The target was the ribosomal protein S18 acetylase RimI-like enzyme from Flavobacteriaceae.

Target sequence: MISIKRTNSNDLDFQKLVEALDIDLGAYYKDEKQFYGKLNNIDEIKHAVVAYDENNTPTGCGGIKAFSEDGVEVKRMFVPVEFRGKGVAKLVLEALEDWSVELGFKKCILETLKEKPYAIRFYEKNNYHIIPNFGDYVKAKNSICFAKNLK

Starting minibinder sequence: SLGKLSPEEVEALREERRERLRAEREAMEALIARVRGRGLLTPEEEELIEYARAAGELKPGNMSSLYERLVRAEQ

Structure prediction before any mutation:
């Protein structure tokens, strides 16, 4: 049984999962940029989700950040390898989409890397479609961006 | 537990969001103006700023790498 907690970036379980995500992505980032990003705290996540198993172990996370009046960006999606294959990412994504609807957003947008085909298939299976790159990703040739219209 | 918000409560959230987004854009524009005034913008950064402005995406959270660089340039 997976349970979902609505929280924010001050949550220690969320922070630990994001640290694990950053390590997993470490080959893609320079240490100085990652260090300064943390110090500036410009990507504060006010709406985050942590998933827990029946032993209260954190098993996955994600968050949302307003991009525009109608659009919300899904960020910090992560499931540690030992918890994959159990539907955790889908439950996290659905919880974020439901929360986004409650907050009056009309669409979710997100970015992932072209060399992560499992992530690409995951979003396609969850009814996301490819869009032109946005924001920081406009010049990022290795990024692929997705959107989903919310009910 | 949170219940479903009324249409009026949702519209209030959307108005607050519009105001916050406007403030963030204005802050970003002010920072850009200060850094440009000191001659510290690169041509590549000028191009990115114009693209983001035309797309309506010019705010710190949407342009985090640029924002971080501009903040550092002011120090």
């Amino acid at each position: 049984m997976i349970s979902i907690k609505r929280t924010n970036s001050n949550d220690l379980d969320f922070q630990k999962l994001v640290e694990a995500l950053d390590i997993d992505l470490g080959a893609y980032y320079k240490d100085e940029k990652q260090f300064y990003g943390k110090l500036n705290n410009i990507d504060e996540i006010k709406h985050a989700v942590v998933a827990y198993d029946e032993n209260n172990t954190p098993t996955g996370c994600g968050g949302i950040k307003a991009f525009s009046e109608d659009g919300v960006e899904v960020k910090r999606m992560f499931v540690p390898v030992e918890f994959r294959g159990k539907g955790v990412a889908k439950l996290v994504l659905e919880a974020l989409e439901d929360w986004s609807v409650e907050l009056g957003f009309k669409k979710c947008i997100l970015e992932t890397l072209k060399e992560k085909p499992y992530a690409i298939r995951f979003y396609e299976k969850n009814n996301y479609h490819i869009i032109p790159n946005f924001g920081d990703y406009v010049k990022a040739k290795n990024s692929i961006c997705f959107a989903k219209n919310l009910k | 537990s949170l219940g479903k918000l009324s249409p009026e409560e949702v519209e209030a959230l959307r108005e607050e969001r519009r105001e916050r987004l406007r403030a963030e854009r204005e802050a970003m524009e002010a920072l850009i103006a200060r850094v440009r005034g000191r001659g510290l913008l690169t041509p590549e950064e000028e191009e990115l700023i114009e693209y983001a402005r035309a797309a309506g995406e010019l705010k710190p959270g949407n342009m985090s790498s640029l924002y971080e660089r501009l903040v550092r340039a002011e120090q």

All structures and outcomes described here were computed, and none was measured.

The first candidate introduced G61K/N62Y into the starting design, which served as the template, or best design so far. Predicted affinity fell sharply. In the template's loop, the G61 backbone hydrogen-bonded to target K65, while N62 lay against target F67 and bonded to the backbones of target F67 and D136. The candidate could not be placed reliably on the target, possibly because larger side chains disturbed this closely fitted loop.

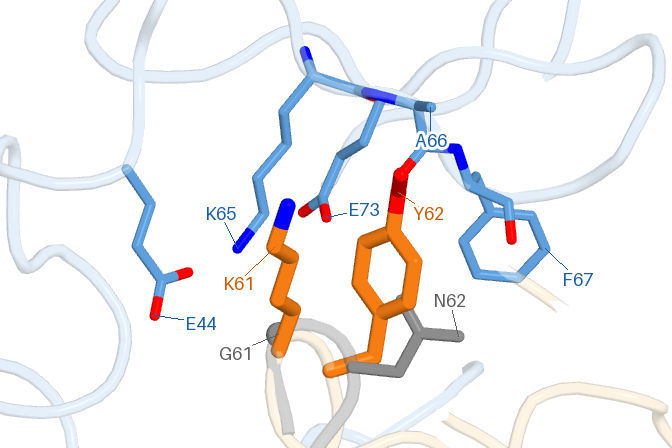
G61K/N62Y near target K65, A66, F67 and E73, with old side chains in gray, new ones in orange and target residues in blue. Dashes in these pictures mark polar contacts in a single prediction; a bond that most other predictions lack is treated as absent in the text.

R14V/R72Y rendered the binder far less potent in the prediction. R14, in helix 1, had formed salt bridges with target E69 and D70 and a hydrogen bond to the target G104 backbone, none of which a valine side chain can supply. R72, in helix 3, had only grazed target Y36. No dependable binding arrangement emerged.

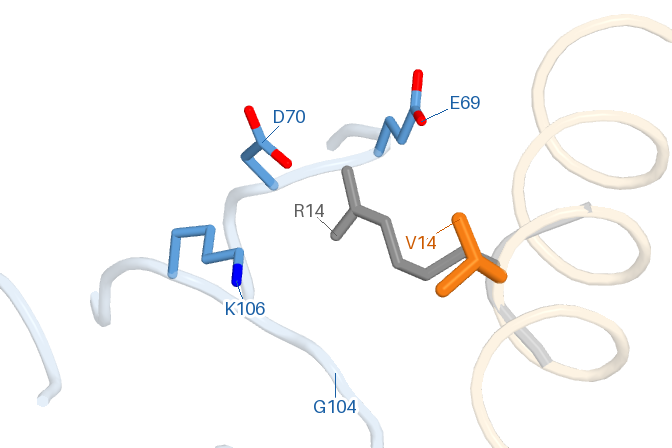
R14V laid onto the template's pose, with target E69, D70, G104 and K106.

For L13Y/Y51S/S65H, the computed consequence was a loss in complex formation. L13 in helix 1 had rested on target L103, Y51 in helix 2 had rested on target V138, and the S65 backbone in helix 3 had bonded to target D136. With three sites altered and the pose uncertain, no single substitution could be blamed.

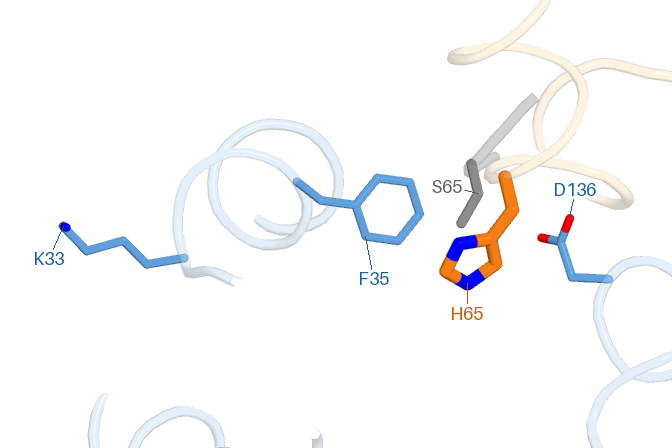
S65H with target K33, F35 and D136.

The E57Q variant showed greatly reduced predicted binding. Loop residue E57 had lain against target F67 and hydrogen-bonded to the target G135 backbone. Glutamine removes the charge but keeps the size and hydrogen-bonding capacity, so these contacts did not explain why the modelled complex became unreliable.

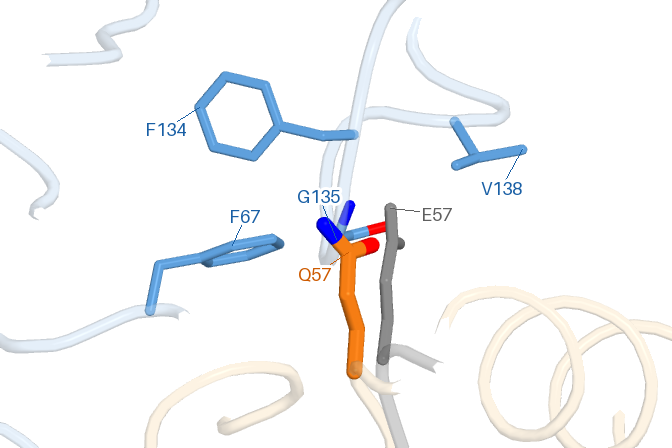
E57Q laid onto the template's pose, with target F67, F134, G135 and V138.

Under L21H/E47L, predicted affinity dropped steeply. L21 in helix 1 had sat against target S68, and E47 in helix 2 had formed a salt bridge with target K139. The substitutions made the first site more polar and removed the charge from the second. Either could have contributed, and the new contacts were unresolved.

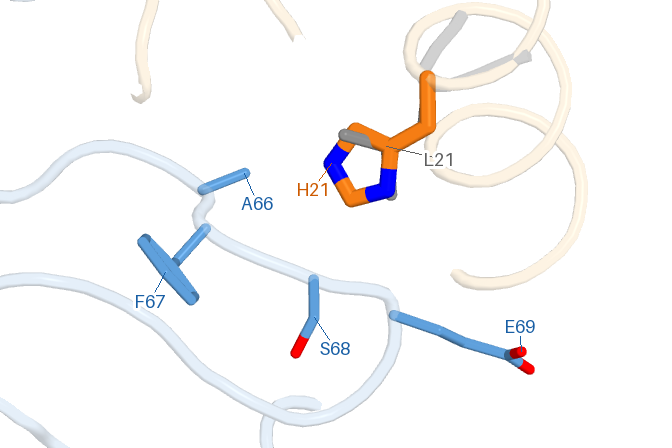
L21H laid onto the template's pose, with target A66, F67, S68 and E69.

Y67M was predicted to make the binder much less potent, and left its position on the target uncertain. Binder Y67, in helix 3, had no persistent target contact, so the interface offered no explanation. The ring may instead have supported the binder's own fold.

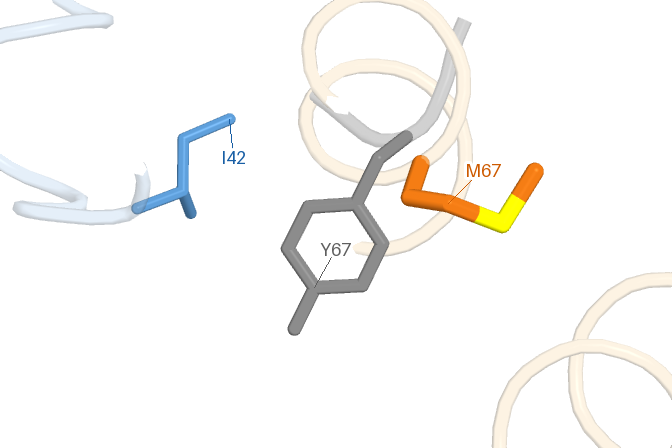
Y67M laid onto the template's pose, with target I42.

Y51M/S64Y brought a large loss in computed complex formation. It replaced the ring that rested on target V138 with a flexible chain, and put a bulky ring at S64 in helix 3, where both backbone and side chain had bonded to target D136. Without a trustworthy pose, the two effects could not be separated.

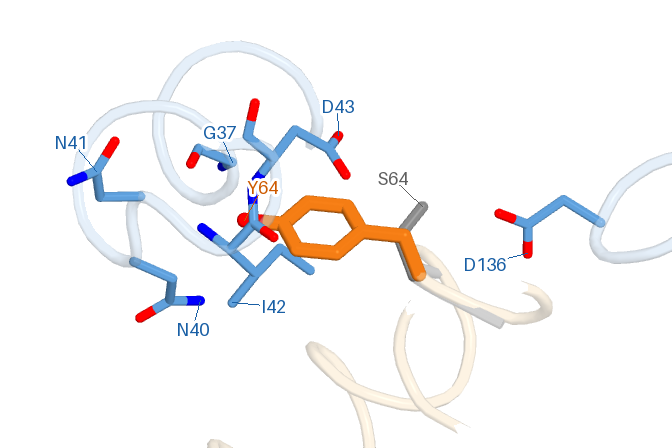
S64Y laid onto the template's pose, with target G37, N40, N41, I42, D43 and D136.

The R72Y variant showed essentially unchanged predicted binding and was not carried forward. The faint contact of R72 with target Y36 disappeared, and the tyrosine found no lasting partner. This tolerance suggested that R14V had caused the earlier loss with R14V/R72Y.

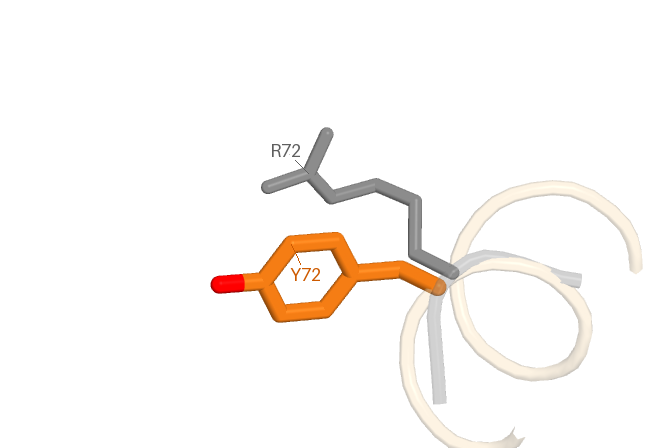
R72Y with the old binder laid onto the new pose and no target residue close enough to be drawn.

With L13K/R18D/E47L, predicted affinity went down markedly, and no pose was well supported. Lysine placed a charge where L13 had met the nonpolar target L103, and E47L again removed the partner of target K139. R18, in helix 1, had formed a salt bridge with target E69, which aspartate would be expected to repel. Each change was plausibly unfavorable, but none was isolated.

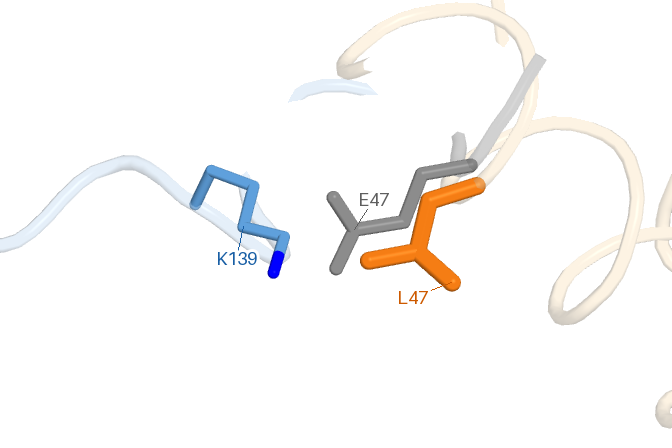
E47L laid onto the template's pose, with target K139.

E57N left the binder far less potent in the model. Asparagine is neutral and shorter than glutamate, and may have failed to reach target F67 and G135. Because the complex was poorly defined and the longer glutamine had also fared badly on this template, length alone was an insufficient explanation.

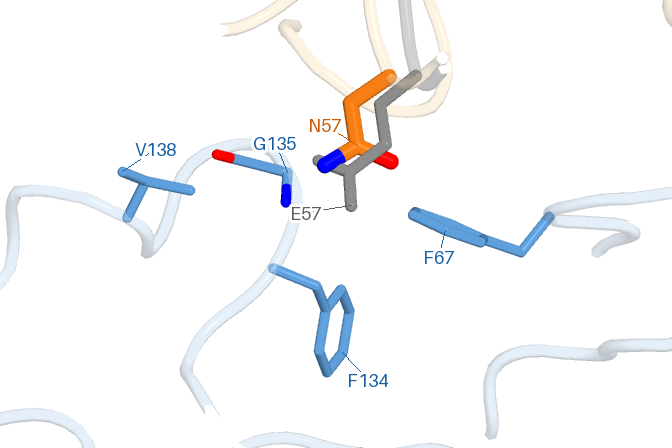
E57N laid onto the template's pose, with target F67, F134, G135 and V138.

The computed effect of L21A/E47Q on complex formation was a large loss. Alanine removed most of the side chain that had met target S68, and glutamine could not preserve the salt bridge to target K139. The candidate had no reliable placement, and the cost of each substitution remained unknown.

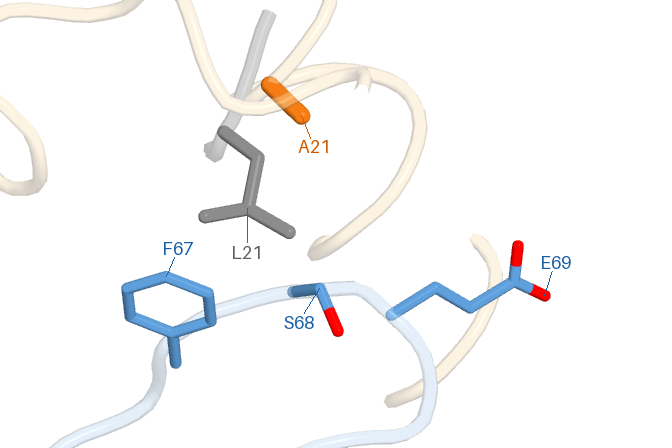
L21A with target F67, S68 and E69.

The L21F/P60A variant showed improved predicted binding and became the template. Whereas leucine had met only target S68, phenylalanine spread across target A66, F67, S68 and E69. Loop position 60 had no sustained target contact as either proline or alanine. Elsewhere, binder R17 gained a hydrogen bond to the target G104 backbone and binder E68 a salt bridge with target K38, while binder K59 drew back from target F67. The broad nonpolar ring was the likelier source of the gain, although P60A could have helped by relaxing the loop.

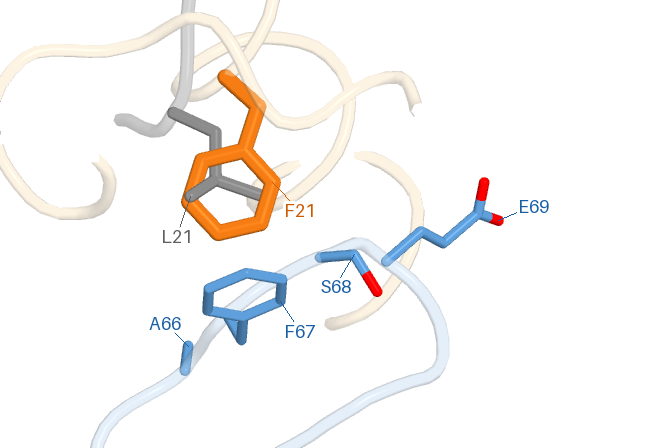
L21F with target A66, F67, S68 and E69.

Under M63Y, predicted affinity went up, and this candidate became the template. Methionine at this loop position had simply rested against target G135. Tyrosine kept that contact and added a hydrogen bond to its backbone, and binder Y51 gained a bond to the target N133 backbone. Binder F21 lost its contact with target A66, and binder G61 its bond to target K65. A flat ring with a polar tip probably suited the exposed backbone around the target's glycine.

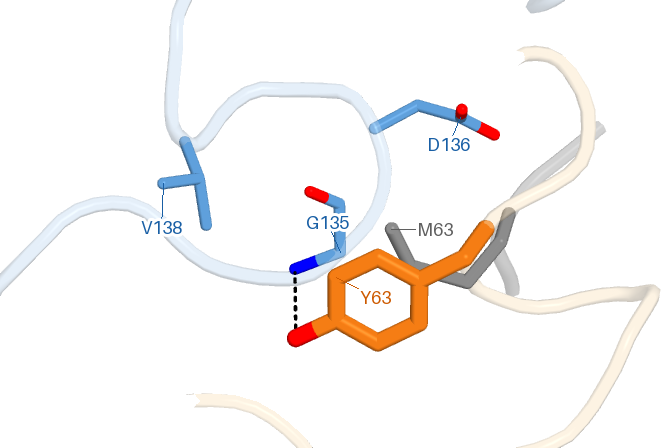
M63Y with target G135, D136 and V138.

R14G/E57I was predicted to render the binder far less potent. Glycine removed the side chain that bridged target E69 and D70, and it also tends to destabilize helices. Isoleucine put a branched, nonpolar group where E57 had met target F67. The pose was indeterminate, and the result agreed with a need for R14 without isolating it.

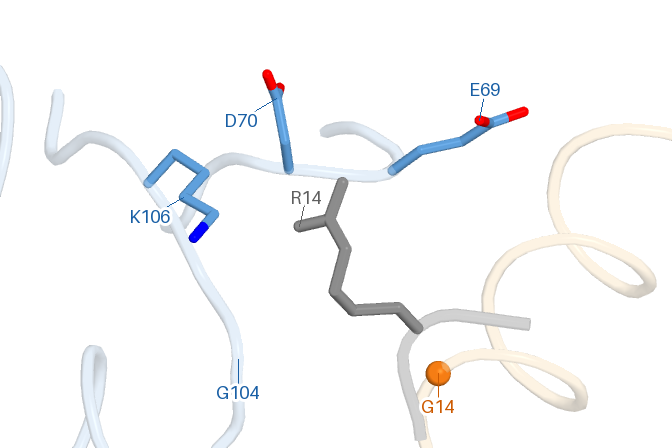
R14G with target E69, D70, G104 and K106.

K59L/S64K made no appreciable difference to computed complex formation, and the template was retained. Loop residue K59 had only brushed target A66 and F67, and leucine likewise brushed F67. K64 kept the backbone bond to target D136, but lost the side-chain bond and brought a positive charge near target K65. Binder F21 regained contact with target A66 and E69, which may have offset these costs.

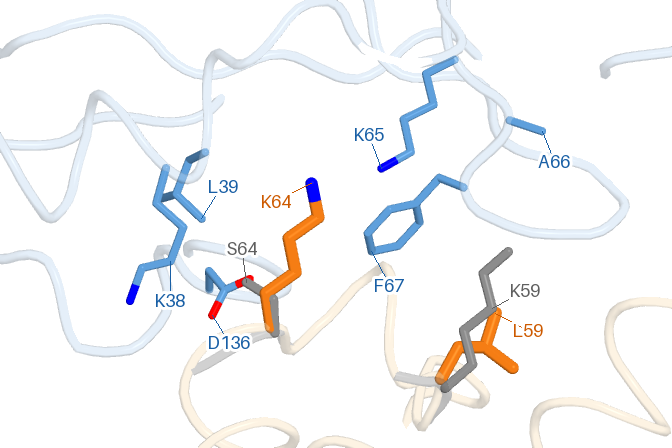
K59L/S64K with target K38, L39, K65, A66, F67 and D136.

The R20A/Y51F/Y63N variant showed much weaker predicted binding. Position 20, in helix 1, did not consistently engage the target before or after. Lacking the hydroxyl, F51 lost both the bond to target N133 and the contact with target V138. N63 gave up the interactions with target G135 and only skimmed target D136. Losing both tyrosines probably loosened the hold on this target loop.

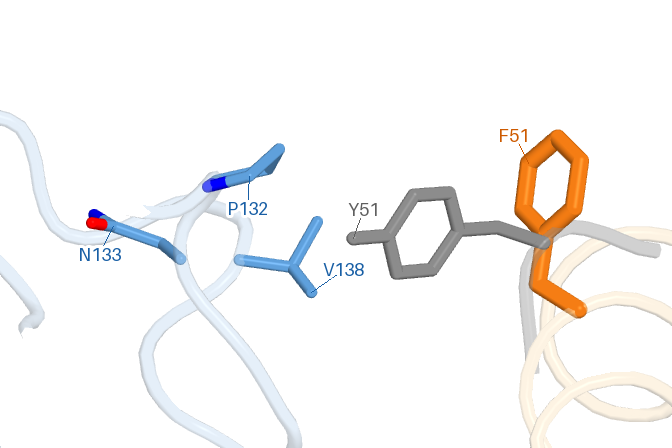
Y51F with target P132, N133 and V138.

Under V10T/Y63N/S64H, predicted affinity declined. Position 10, in helix 1, stayed marginal, near target G104. H64 kept its bonding to target D136, added a bond to target D43 and lay against target L39 and I42, while binder R17 and F21 also gained contacts. N63, however, again made only glancing contact with the target. The shared Y63N substitution suggested that loss of the ring outweighed the additions, although it was never tested alone.

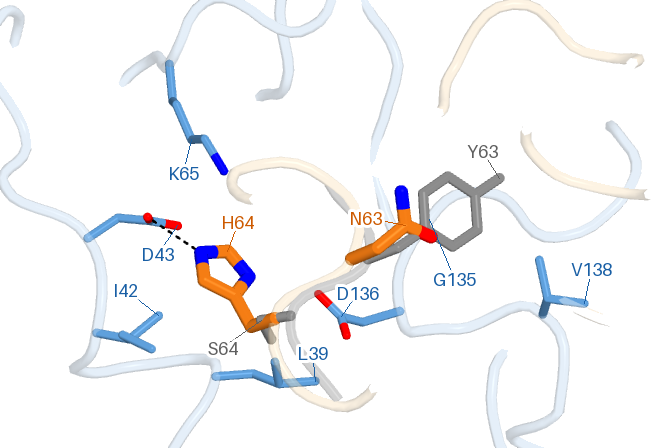
Y63N/S64H with target L39, I42, D43, K65, G135, D136 and V138.

K4R/E57Q/K59G made the binder more potent in the prediction, and all three substitutions were carried forward. Position 4, in the N-terminal loop, remained without a stable target contact. E57 had met only target F67 in this template, whereas Q57 lay against target F67 and F134 and bonded to the target G135 backbone. G59 gave up the lysine's slight contacts. Binder R17, F21 and Y63 gained packing against target E69, A66 and V138, respectively. Since E57Q alone had been strongly unfavorable in the starting design, its effect appeared to depend on context, perhaps on the loop flexibility offered by G59 and A60.

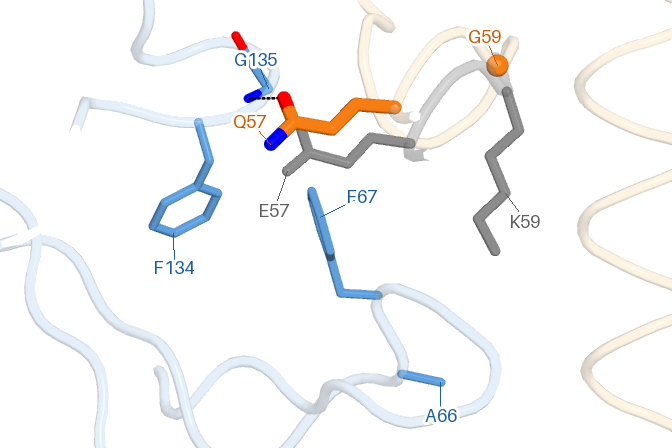
E57Q/K59G with target A66, F67, F134 and G135.

L5M/R18Q produced a large loss in computed complex formation and was not kept. In the N-terminal loop, M5 exchanged a faint contact with target E102 for packing against target L103. Q18 still lay against target E69 but could not form the salt bridge, and binder R14 also lost its packing and salt bridge with E69. Weakened charge pairing at this glutamate was the most plausible cause.

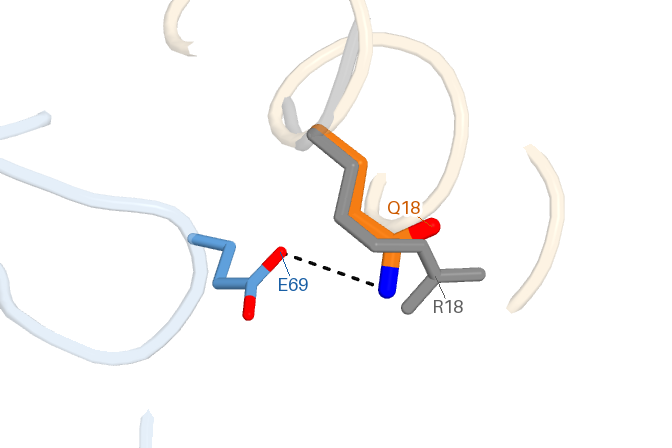
R18Q with target E69.

The best design overall combined K4R/L21F/E57Q/K59G/P60A/M63Y. It had a confidently modelled interface and was predicted to bind far better than the starting design.

Final minibinder sequence: SLGRLSPEEVEALREERRERFRAEREAMEALIARVRGRGLLTPEEEELIEYARAAGQLGAGNYSSLYERLVRAEQ

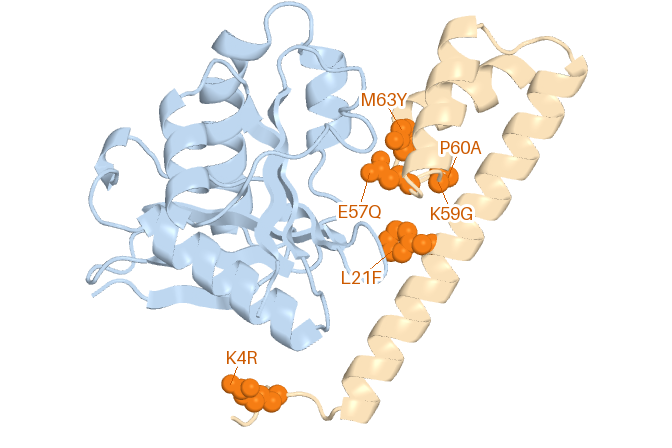
The final complex, with the target in pale blue, the binder in pale orange and side chains that differ from the start as orange spheres.

The predictions favored a binder that held two regions of the target. Along the first, helix 1 supplied arginines at 14 and 18 for the acidic target E69, with R14 also reaching target D70. R17 bonded to the backbones of target E69, L103 and G104, nonpolar L13 met target L103, and an aromatic ring at 21 covered target A66 to S68. In the second, the target loop from N133 to K139, the favored partners were tyrosines at 51 and 63, leucine at 48, and serines at 64 and 65 bonding to target D136. Q57 and N62 linked the two regions through packing on target F67 and backbone hydrogen bonds, and binder E68 paired with target K38.

The predictions argued against removing positive charge opposite target E69, replacing Y51, shrinking Y63, enlarging G61 and N62 together, or changing E47, although that evidence came from combined substitutions and the E47 salt bridge was absent from the final model. They also favored keeping binder Y67 despite its lack of steady contact. Positions 59, 64 and 72 tolerated some change, while glutamine at 57 was favored only alongside other substitutions.